The target is the hydrogenase maturation protease from Thioalkalivibrio.

Target sequence: MSRALVIGIGNPWRGDDGVGAAVVQVLAGTPGIQVAKCGGEPAELMQCWAGFDRVILVDAVVTGGTPGAILRLTVDQPLPSTPRHSSHGLGLAEAVELARALGELPPGLVIYGIEPQSTDDGTSLSPAVADAVTTVARAICEELDICRRGAEAQREK

Starting minibinder sequence: PIPVEERLGRKMRAFLDRSLERGIRNYGLSEAEAEEIIREFDREDLNEAFEIAIYYFKRFLAQ

Predicted starting complex, target first:
């Protein structure tokens, strides 16, 4: 059985569009979790997750909600369409549906969407989105039954 | 087993073929134009090939 793969989607140089990269940075080095970064283009995404049975995507997702709001979506539910930064404009929802049509969807795919405040140029996350990074990273570890801090807590008696 | 890049390319080519077939039937695309699009698809790397196939899917198949 393959390790779980967590893919951070988006451009870390475009403000809150870097939230996926921030989450995978927090998870890097966690035993049982492989991390990757991806710009969100369908071919790149499908090559990245090929062969993994458990895949978690983390992306900025615009739904009209409060900045920093966290959505956990399975592939059985529609995603709000969000434009990605590509010349041809497929969003994550469309990439997922294309992968399904091609038979390239991982069997265990989950998407954590984080509502952005600003995707203007820059490397900083807005405060609400930055707070969501830690929350999502913990949720991912719990979902994967990975307890990095439990071993450290036992040692810190 | 076929490399993942080759497998994806084959699947996207089939997707493009369906889109262009509909373009010929329903949208006035000539067979010569379709053949040129396929030649462009075959020349490109996987990312560009995907963009070509998605473009014609949106025009002719997705409605």
């Amino acid at each position: 059985m393959s390790r779980a793969l967590v893919i951070g989607i988006g451009n870390p140089w475009r403000g809150d569009d870097g939230v996926g990269a921030a989450v995978v940075q927090v998870l890097a080095g966690t035993p049982g979790i492989q991390v990757a970064k991806c710009g969100g283009e369908p071919a790149e995404l499908m090559q990245c997750w090929a062969g993994f049975d458990r895949v978690i995507l983390v992306d900025a997702v615009v739904t009209g909600g409060t900045p920093g709001a966290i959505l956990r979506l399975t592939v059985d539910q529609p995603l709000p369409s969000t434009p990605r930064h590509s010349s041809h404009g497929l969003g994550l929802a469309e990439a997922v549906e294309l992968a399904r049509a091609l038979g390239e969807l991982p069997p265990g795919l989950v998407i954590y969407g984080i509502e952005p405040q600003s995707t203007d140029d820059g490397t900083s996350l807005s405060p609400a989105v930055a707070d969501a990074v830690t929350t999502v990273a913990r949720a991912i570890c719990e979902e994967l039954d990975i307890c990095r801090r439990g071993a450290e807590a036992q040692r810190e008696k | 087993p076929i490399p993942v890049e080759e497998r994806l390319g084959r699947k996207m080519r089939a997707f493009l073929d369906r889109s262009l077939e509909r373009g010929i039937r329903n949208y006035g695309l000539s067979e010569a134009e379709a053949e040129e699009i396929i030649r462009e698809f075959d020349r490109e790397d996987l990312n560009e090939a995907f963009e070509i196939a998605i473009y014609y899917f949106k025009r002719f198949l997705a409605q």

All structures and outcomes here are computed predictions, untested by experiment.

Is the binder swap pair L46A+E51D harmful or helpful? Harmful, the prediction suggests. In the starting binder, L46 rests against target A43 and Q47, while E51 sits near the like charge of target E41. The candidate has no reliable placement. Trimming the leucine plausibly costs packing while aspartate keeps the negative charge, but neither swap can be blamed alone. The start remains the incumbent.

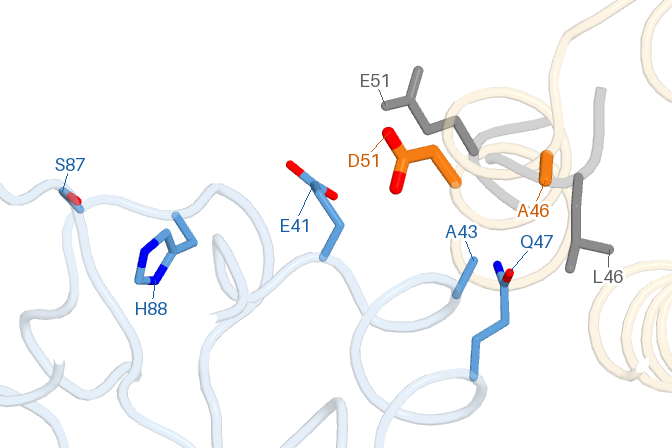
L46A+E51D near target E41, A43 and Q47, with old side chains gray, new ones orange and target residues blue. The close-ups each come from a single predicted structure, whose polar contacts are dashed; the discussion ignores those that don't recur across predictions.

What verdict would you give I54Y for binding the target? Favourable; predicted binding rises sharply. On the binder's third helix, isoleucine touches target P42, L90 and L98. Tyrosine gives up P42, keeps both leucines, reaches E94 and E97, and hydrogen-bonds to E97. Its ring and hydroxyl seem to suit a greasy patch with an acidic rim, though neighbouring contacts shift too. This candidate becomes the incumbent.

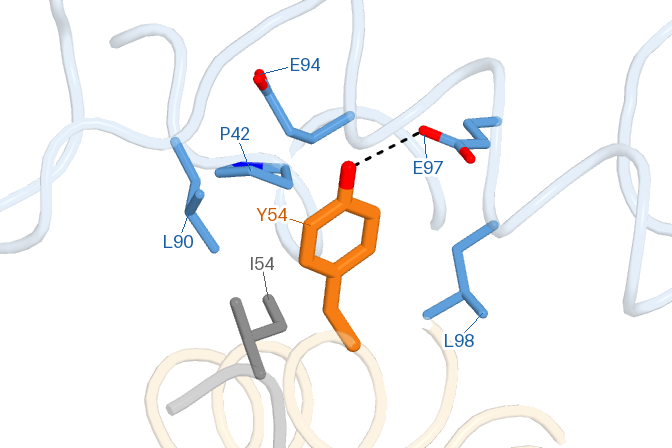
I54Y among target P42, L90, E94, E97 and L98.

Would F50Y likely compromise the binder's hold on the target? Yes, severely, by prediction, so the incumbent stays. Binder F50 nestles among target P42, M46, L90, A95 and L98. Tyrosine picks up A43 but loses L90 and A95. The only addition is a hydroxyl, which is probably costly to bury in such nonpolar surroundings.

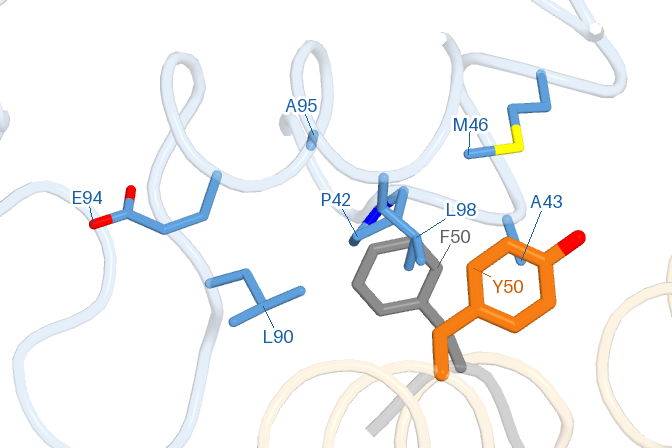
F50Y among target P42, A43, M46, L90, A95 and L98.

Up, down, or flat: how does F15Y+K58H affect binding? Down, as modelled, and the pair is dropped. At binder position 15, on the first helix, tyrosine keeps target A101 and L102 but loses L98. At position 58, histidine makes a hydrogen bond to target E97 where lysine makes a salt bridge. Reduced packing, weaker charge attraction or both could be responsible.

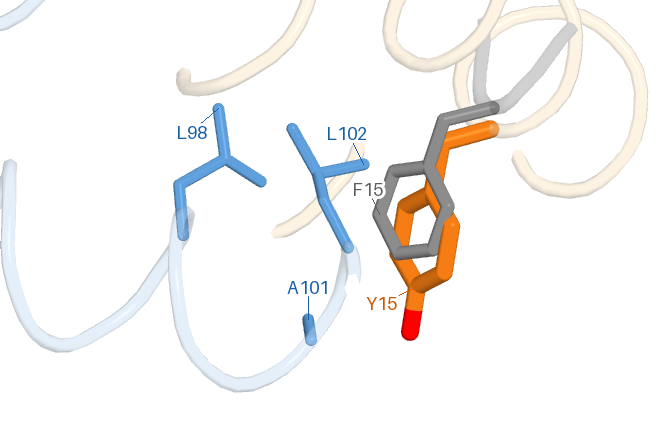
F15Y beside target L98, A101 and L102.

Does M12L+E51K harm or help? Neither, apparently; predicted binding is about level and the incumbent stands. Leucine at binder position 12 only grazes target L98 and L102, as methionine does. Lysine at 51 keeps target L90 but loses glutamate's packing and hydrogen bond with H88, suggesting that this bond is dispensable.

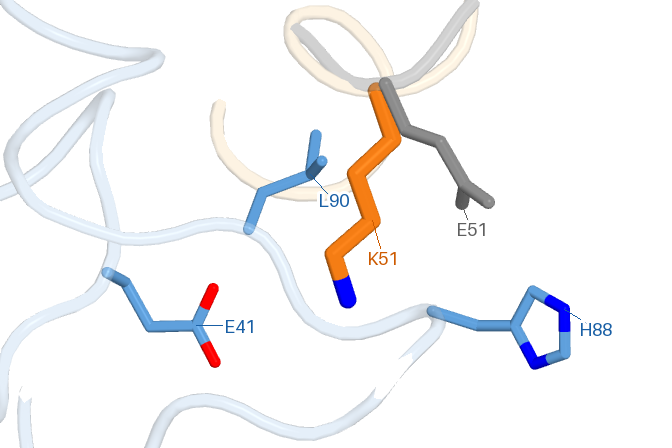
E51K near target E41, H88 and L90.

What is your verdict on L8P+N47Y? Unfavourable; computed binding falls steeply, and neither swap is kept. Binder L8 lies against target M46, Q47 and E104, and binder N47 against target E41. The candidate cannot be placed with confidence. Proline may disrupt the first helix, although the bulky tyrosine could also contribute.

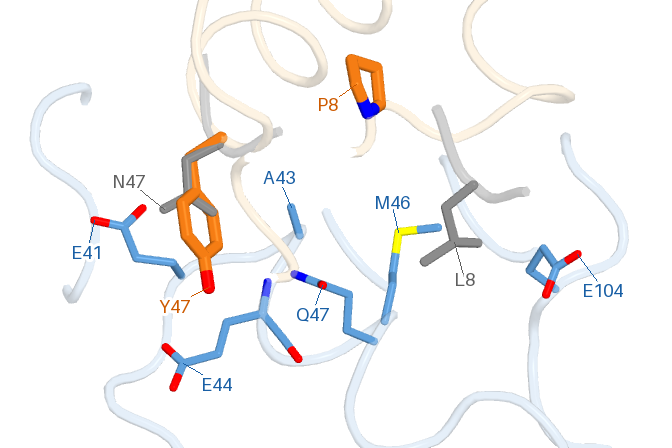
L8P+N47Y overlaid on the incumbent's pose, near target E41, M46, Q47 and E104.

Would F50N+Y54W be likely to loosen the hold? Yes, the modelled hold is far weaker, and the incumbent remains. Asparagine at binder position 50 retains only target P42 from phenylalanine's nonpolar neighbours. Tryptophan at 54 covers the same residues as tyrosine but lacks the hydrogen bond to target E97. Both a polar amide in a greasy site and the missing bond are plausible costs.

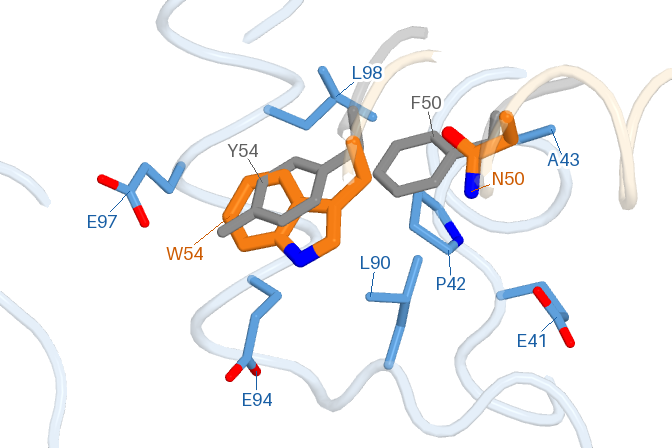
F50N+Y54W among target P42, L90, E94, E97 and L98.

Does K58Y send binding up, down, or leave it flat? Far down, in the prediction, so lysine stays. Binder K58 forms a salt bridge with target E97, whereas tyrosine finds no lasting contact. Binder Y54 also loses its packing against that glutamate. A positive charge here may both attract the acid and position it for Y54.

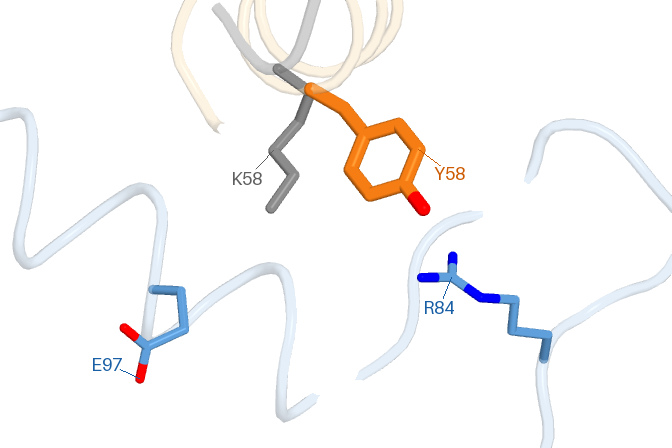
K58Y near target R84 and E97.

Is Y54R helpful or harmful? Very harmful, according to the prediction, and it is set aside. The binder's tyrosine spans target L90, E94, E97 and L98; with arginine, no dependable bound arrangement emerges. The nearby acids might seem to invite a positive charge, but arginine probably cannot replace a ring lying across the leucines.

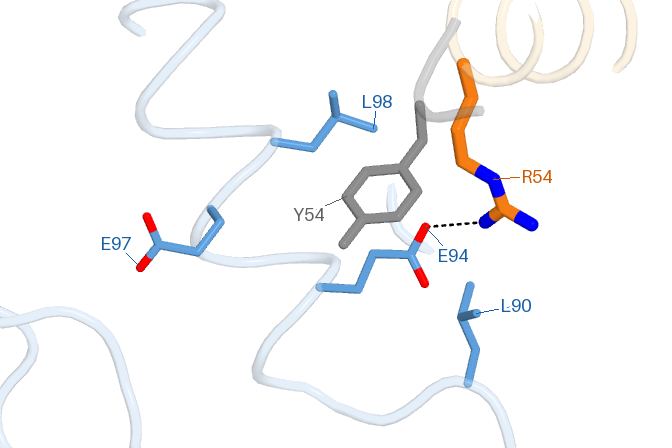
Y54R among target L90, E94, E97 and L98.

How would you judge V4L+F57R? Unfavourably; expected binding drops a long way, leaving the incumbent in place. Binder V4 touches target Q47 and A50, and binder F57 covers target E97, L98 and A101. The candidate's placement is uncertain, so crowding by leucine and loss of the aromatic surface are only possible explanations.

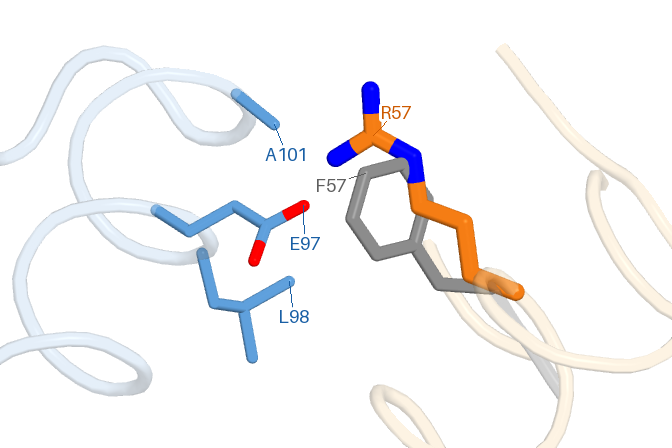
F57R overlaid on the incumbent's pose, near target E97, L98 and A101.

Is L8A likely to compromise the binder's grip? Yes, the predicted grip weakens greatly, so leucine stays. Binder L8 reaches target M46, Q47 and E104, and the alanine version finds no convincing fit. Since alanine is comfortable in helices, this lone swap points to a need for side-chain bulk here.

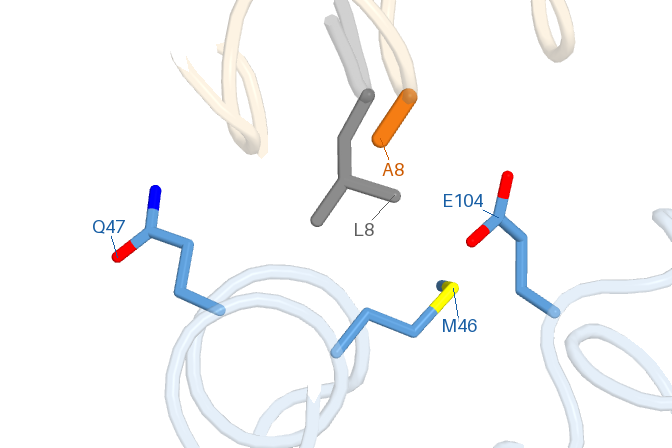
L8A beside target M46, Q47 and E104.

Answer with up, down, or flat: what does E5T+L8H do to binding? Down, and steeply, as computed; the incumbent holds. Binder E5 leans on target Q47, which binder L8 also touches. The new contacts cannot be trusted. Polar histidine is probably a poor substitute for leucine, though threonine may share the blame.

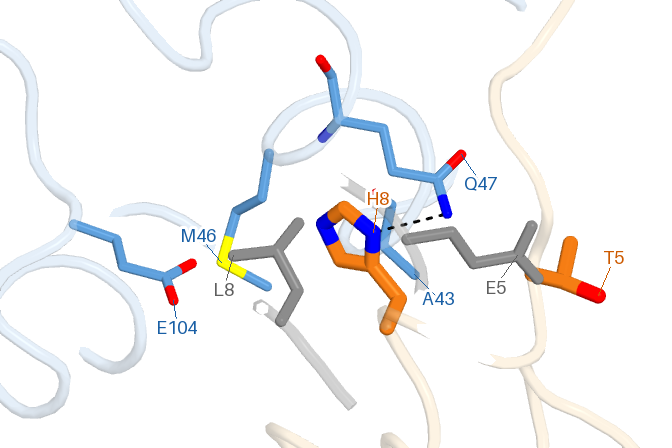
E5T+L8H near target A43, M46, Q47 and E104.

Is F50A+E51Y harmful or helpful? Helpful, the prediction says, and this candidate becomes the incumbent. Alanine at binder position 50 surrenders phenylalanine's broad packing and just brushes target A43 and L98. Tyrosine at 51 lies against target H88 and L90 without glutamate's hydrogen bond. Binder E48 now meets target H88, and binder M12 meets target L102. The new ring may compensate for the lost one, but neither swap is tested alone.

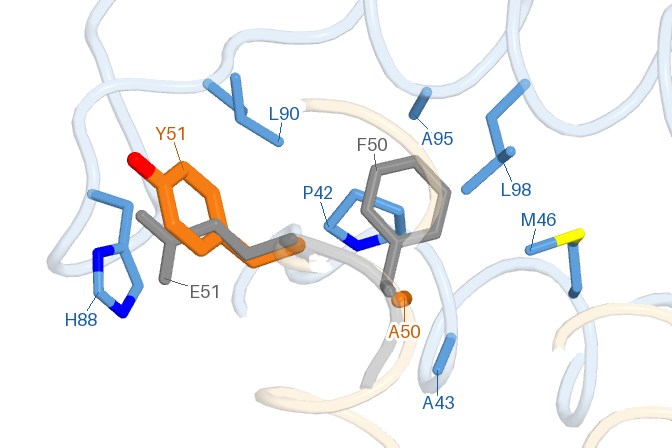
F50A+E51Y among target P42, A43, M46, H88, L90 and L98.

What verdict does F15L+N47E deserve? Favourable; modelled binding goes up, and both swaps join the incumbent. Leucine at binder position 15 keeps target A101 and L102 while releasing L98, and binder K11 regains packing against target L102. At 47, glutamate keeps asparagine's contact with target E41 and hydrogen bond to the E44 backbone, adding packing and a backbone hydrogen bond at A43. Those additions may offset the like charge of E41, though the credit belongs to the pair.

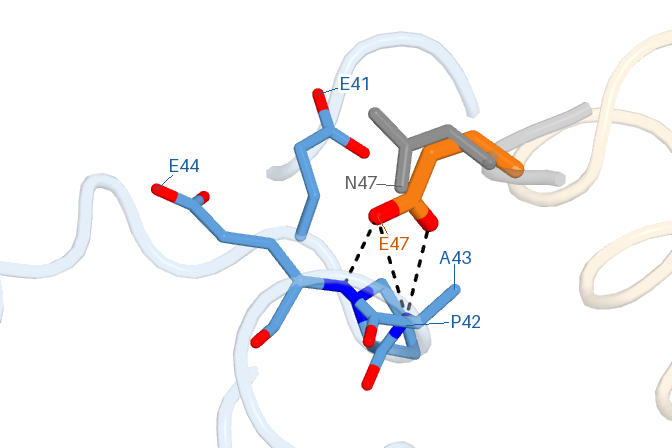
N47E beside target E41, P42, A43 and E44.

Would L8I+L46M likely compromise the hold? Unlikely; the predicted hold stays about the same, so the incumbent is retained. Isoleucine at binder position 8 preserves the contacts with target M46, Q47 and E104. Methionine at 46 keeps target A43 but loses Q47. Similar hydrophobic bulk seems sufficient at both positions.

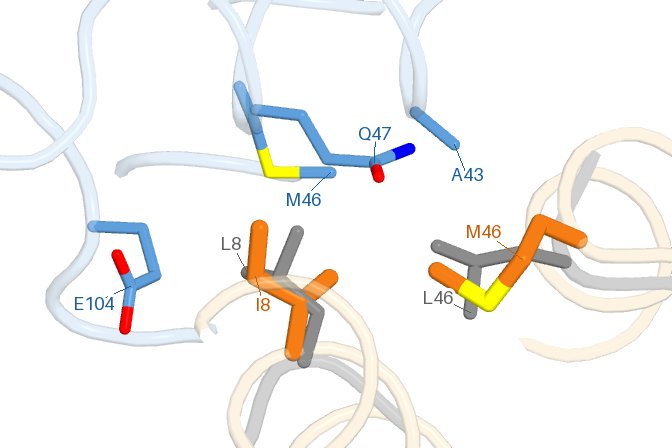
L8I+L46M near target A43, M46, Q47 and E104.

Up, down, or flat for M12L+E47N? Flat, by prediction, and the incumbent is unchanged. Leucine at binder position 12 adds target L98 to the existing L102 contact. Asparagine at 47 loses the backbone hydrogen bonds and touches only target E41. A gain may cancel a loss, or both may matter little; the contacts cannot settle which.

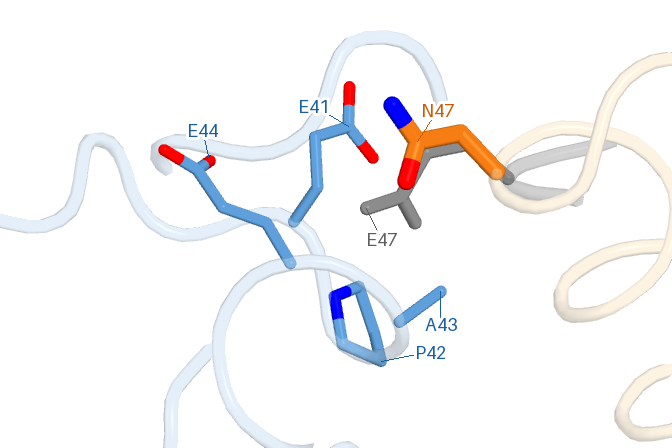
E47N beside target E41, P42, A43 and E44.

Does K11W help or harm? It harms predicted binding, so lysine is kept. Binder K11 hydrogen-bonds to the backbone of target L102 and forms a salt bridge with E104. Tryptophan still touches both and hydrogen-bonds to E104, but that apparently cannot replace the charge pair and backbone bond.

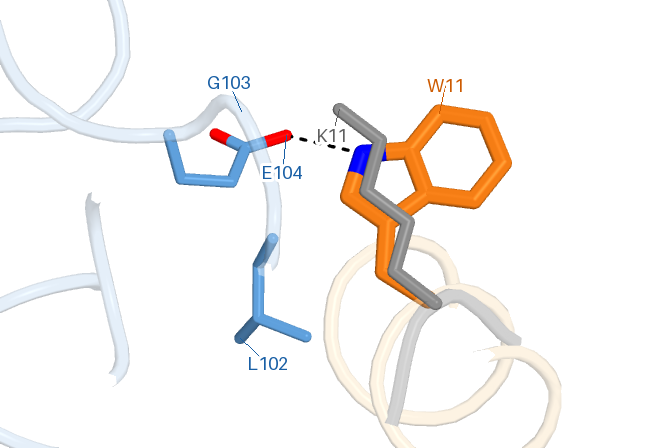
K11W beside target L102, G103 and E104.

The best design overall carries F15L+N47E+F50A+E51Y+I54Y and is predicted to bind far better than the start.

Final sequence: PIPVEERLGRKMRALLDRSLERGIRNYGLSEAEAEEIIREFDREDLEEAAYIAYYYFKRFLAQ

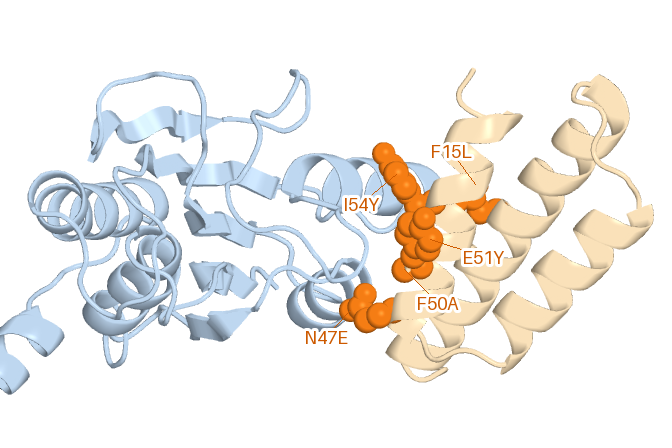
The final complex, with the target pale blue, the binder pale orange and side chains that differ from the start as orange spheres.

So what does this target want from a binder? On the binder's third helix, the predictions most clearly favour tyrosine at 54, covering target L90 and L98 while bonding to E97, and lysine at 58, pairing with that same acid. They also favour alanine at 50 together with tyrosine at 51, which meets target H88 and L90. Hydrophobic side chains at binder positions 46 and 57 look worth keeping, though that evidence comes from paired swaps.

On the binder's first helix, the predictions favour leucine or isoleucine at 8, against target M46, and lysine at 11, beside target E104. Position 12 accepts methionine or leucine, and leucine at 15 does well when paired with glutamate at 47, which bonds to the target backbone. The predictions argue against shrinking position 8, putting polar groups at 50, placing arginine at 54, or exchanging the lysines at 11 and 58 for aromatic rings.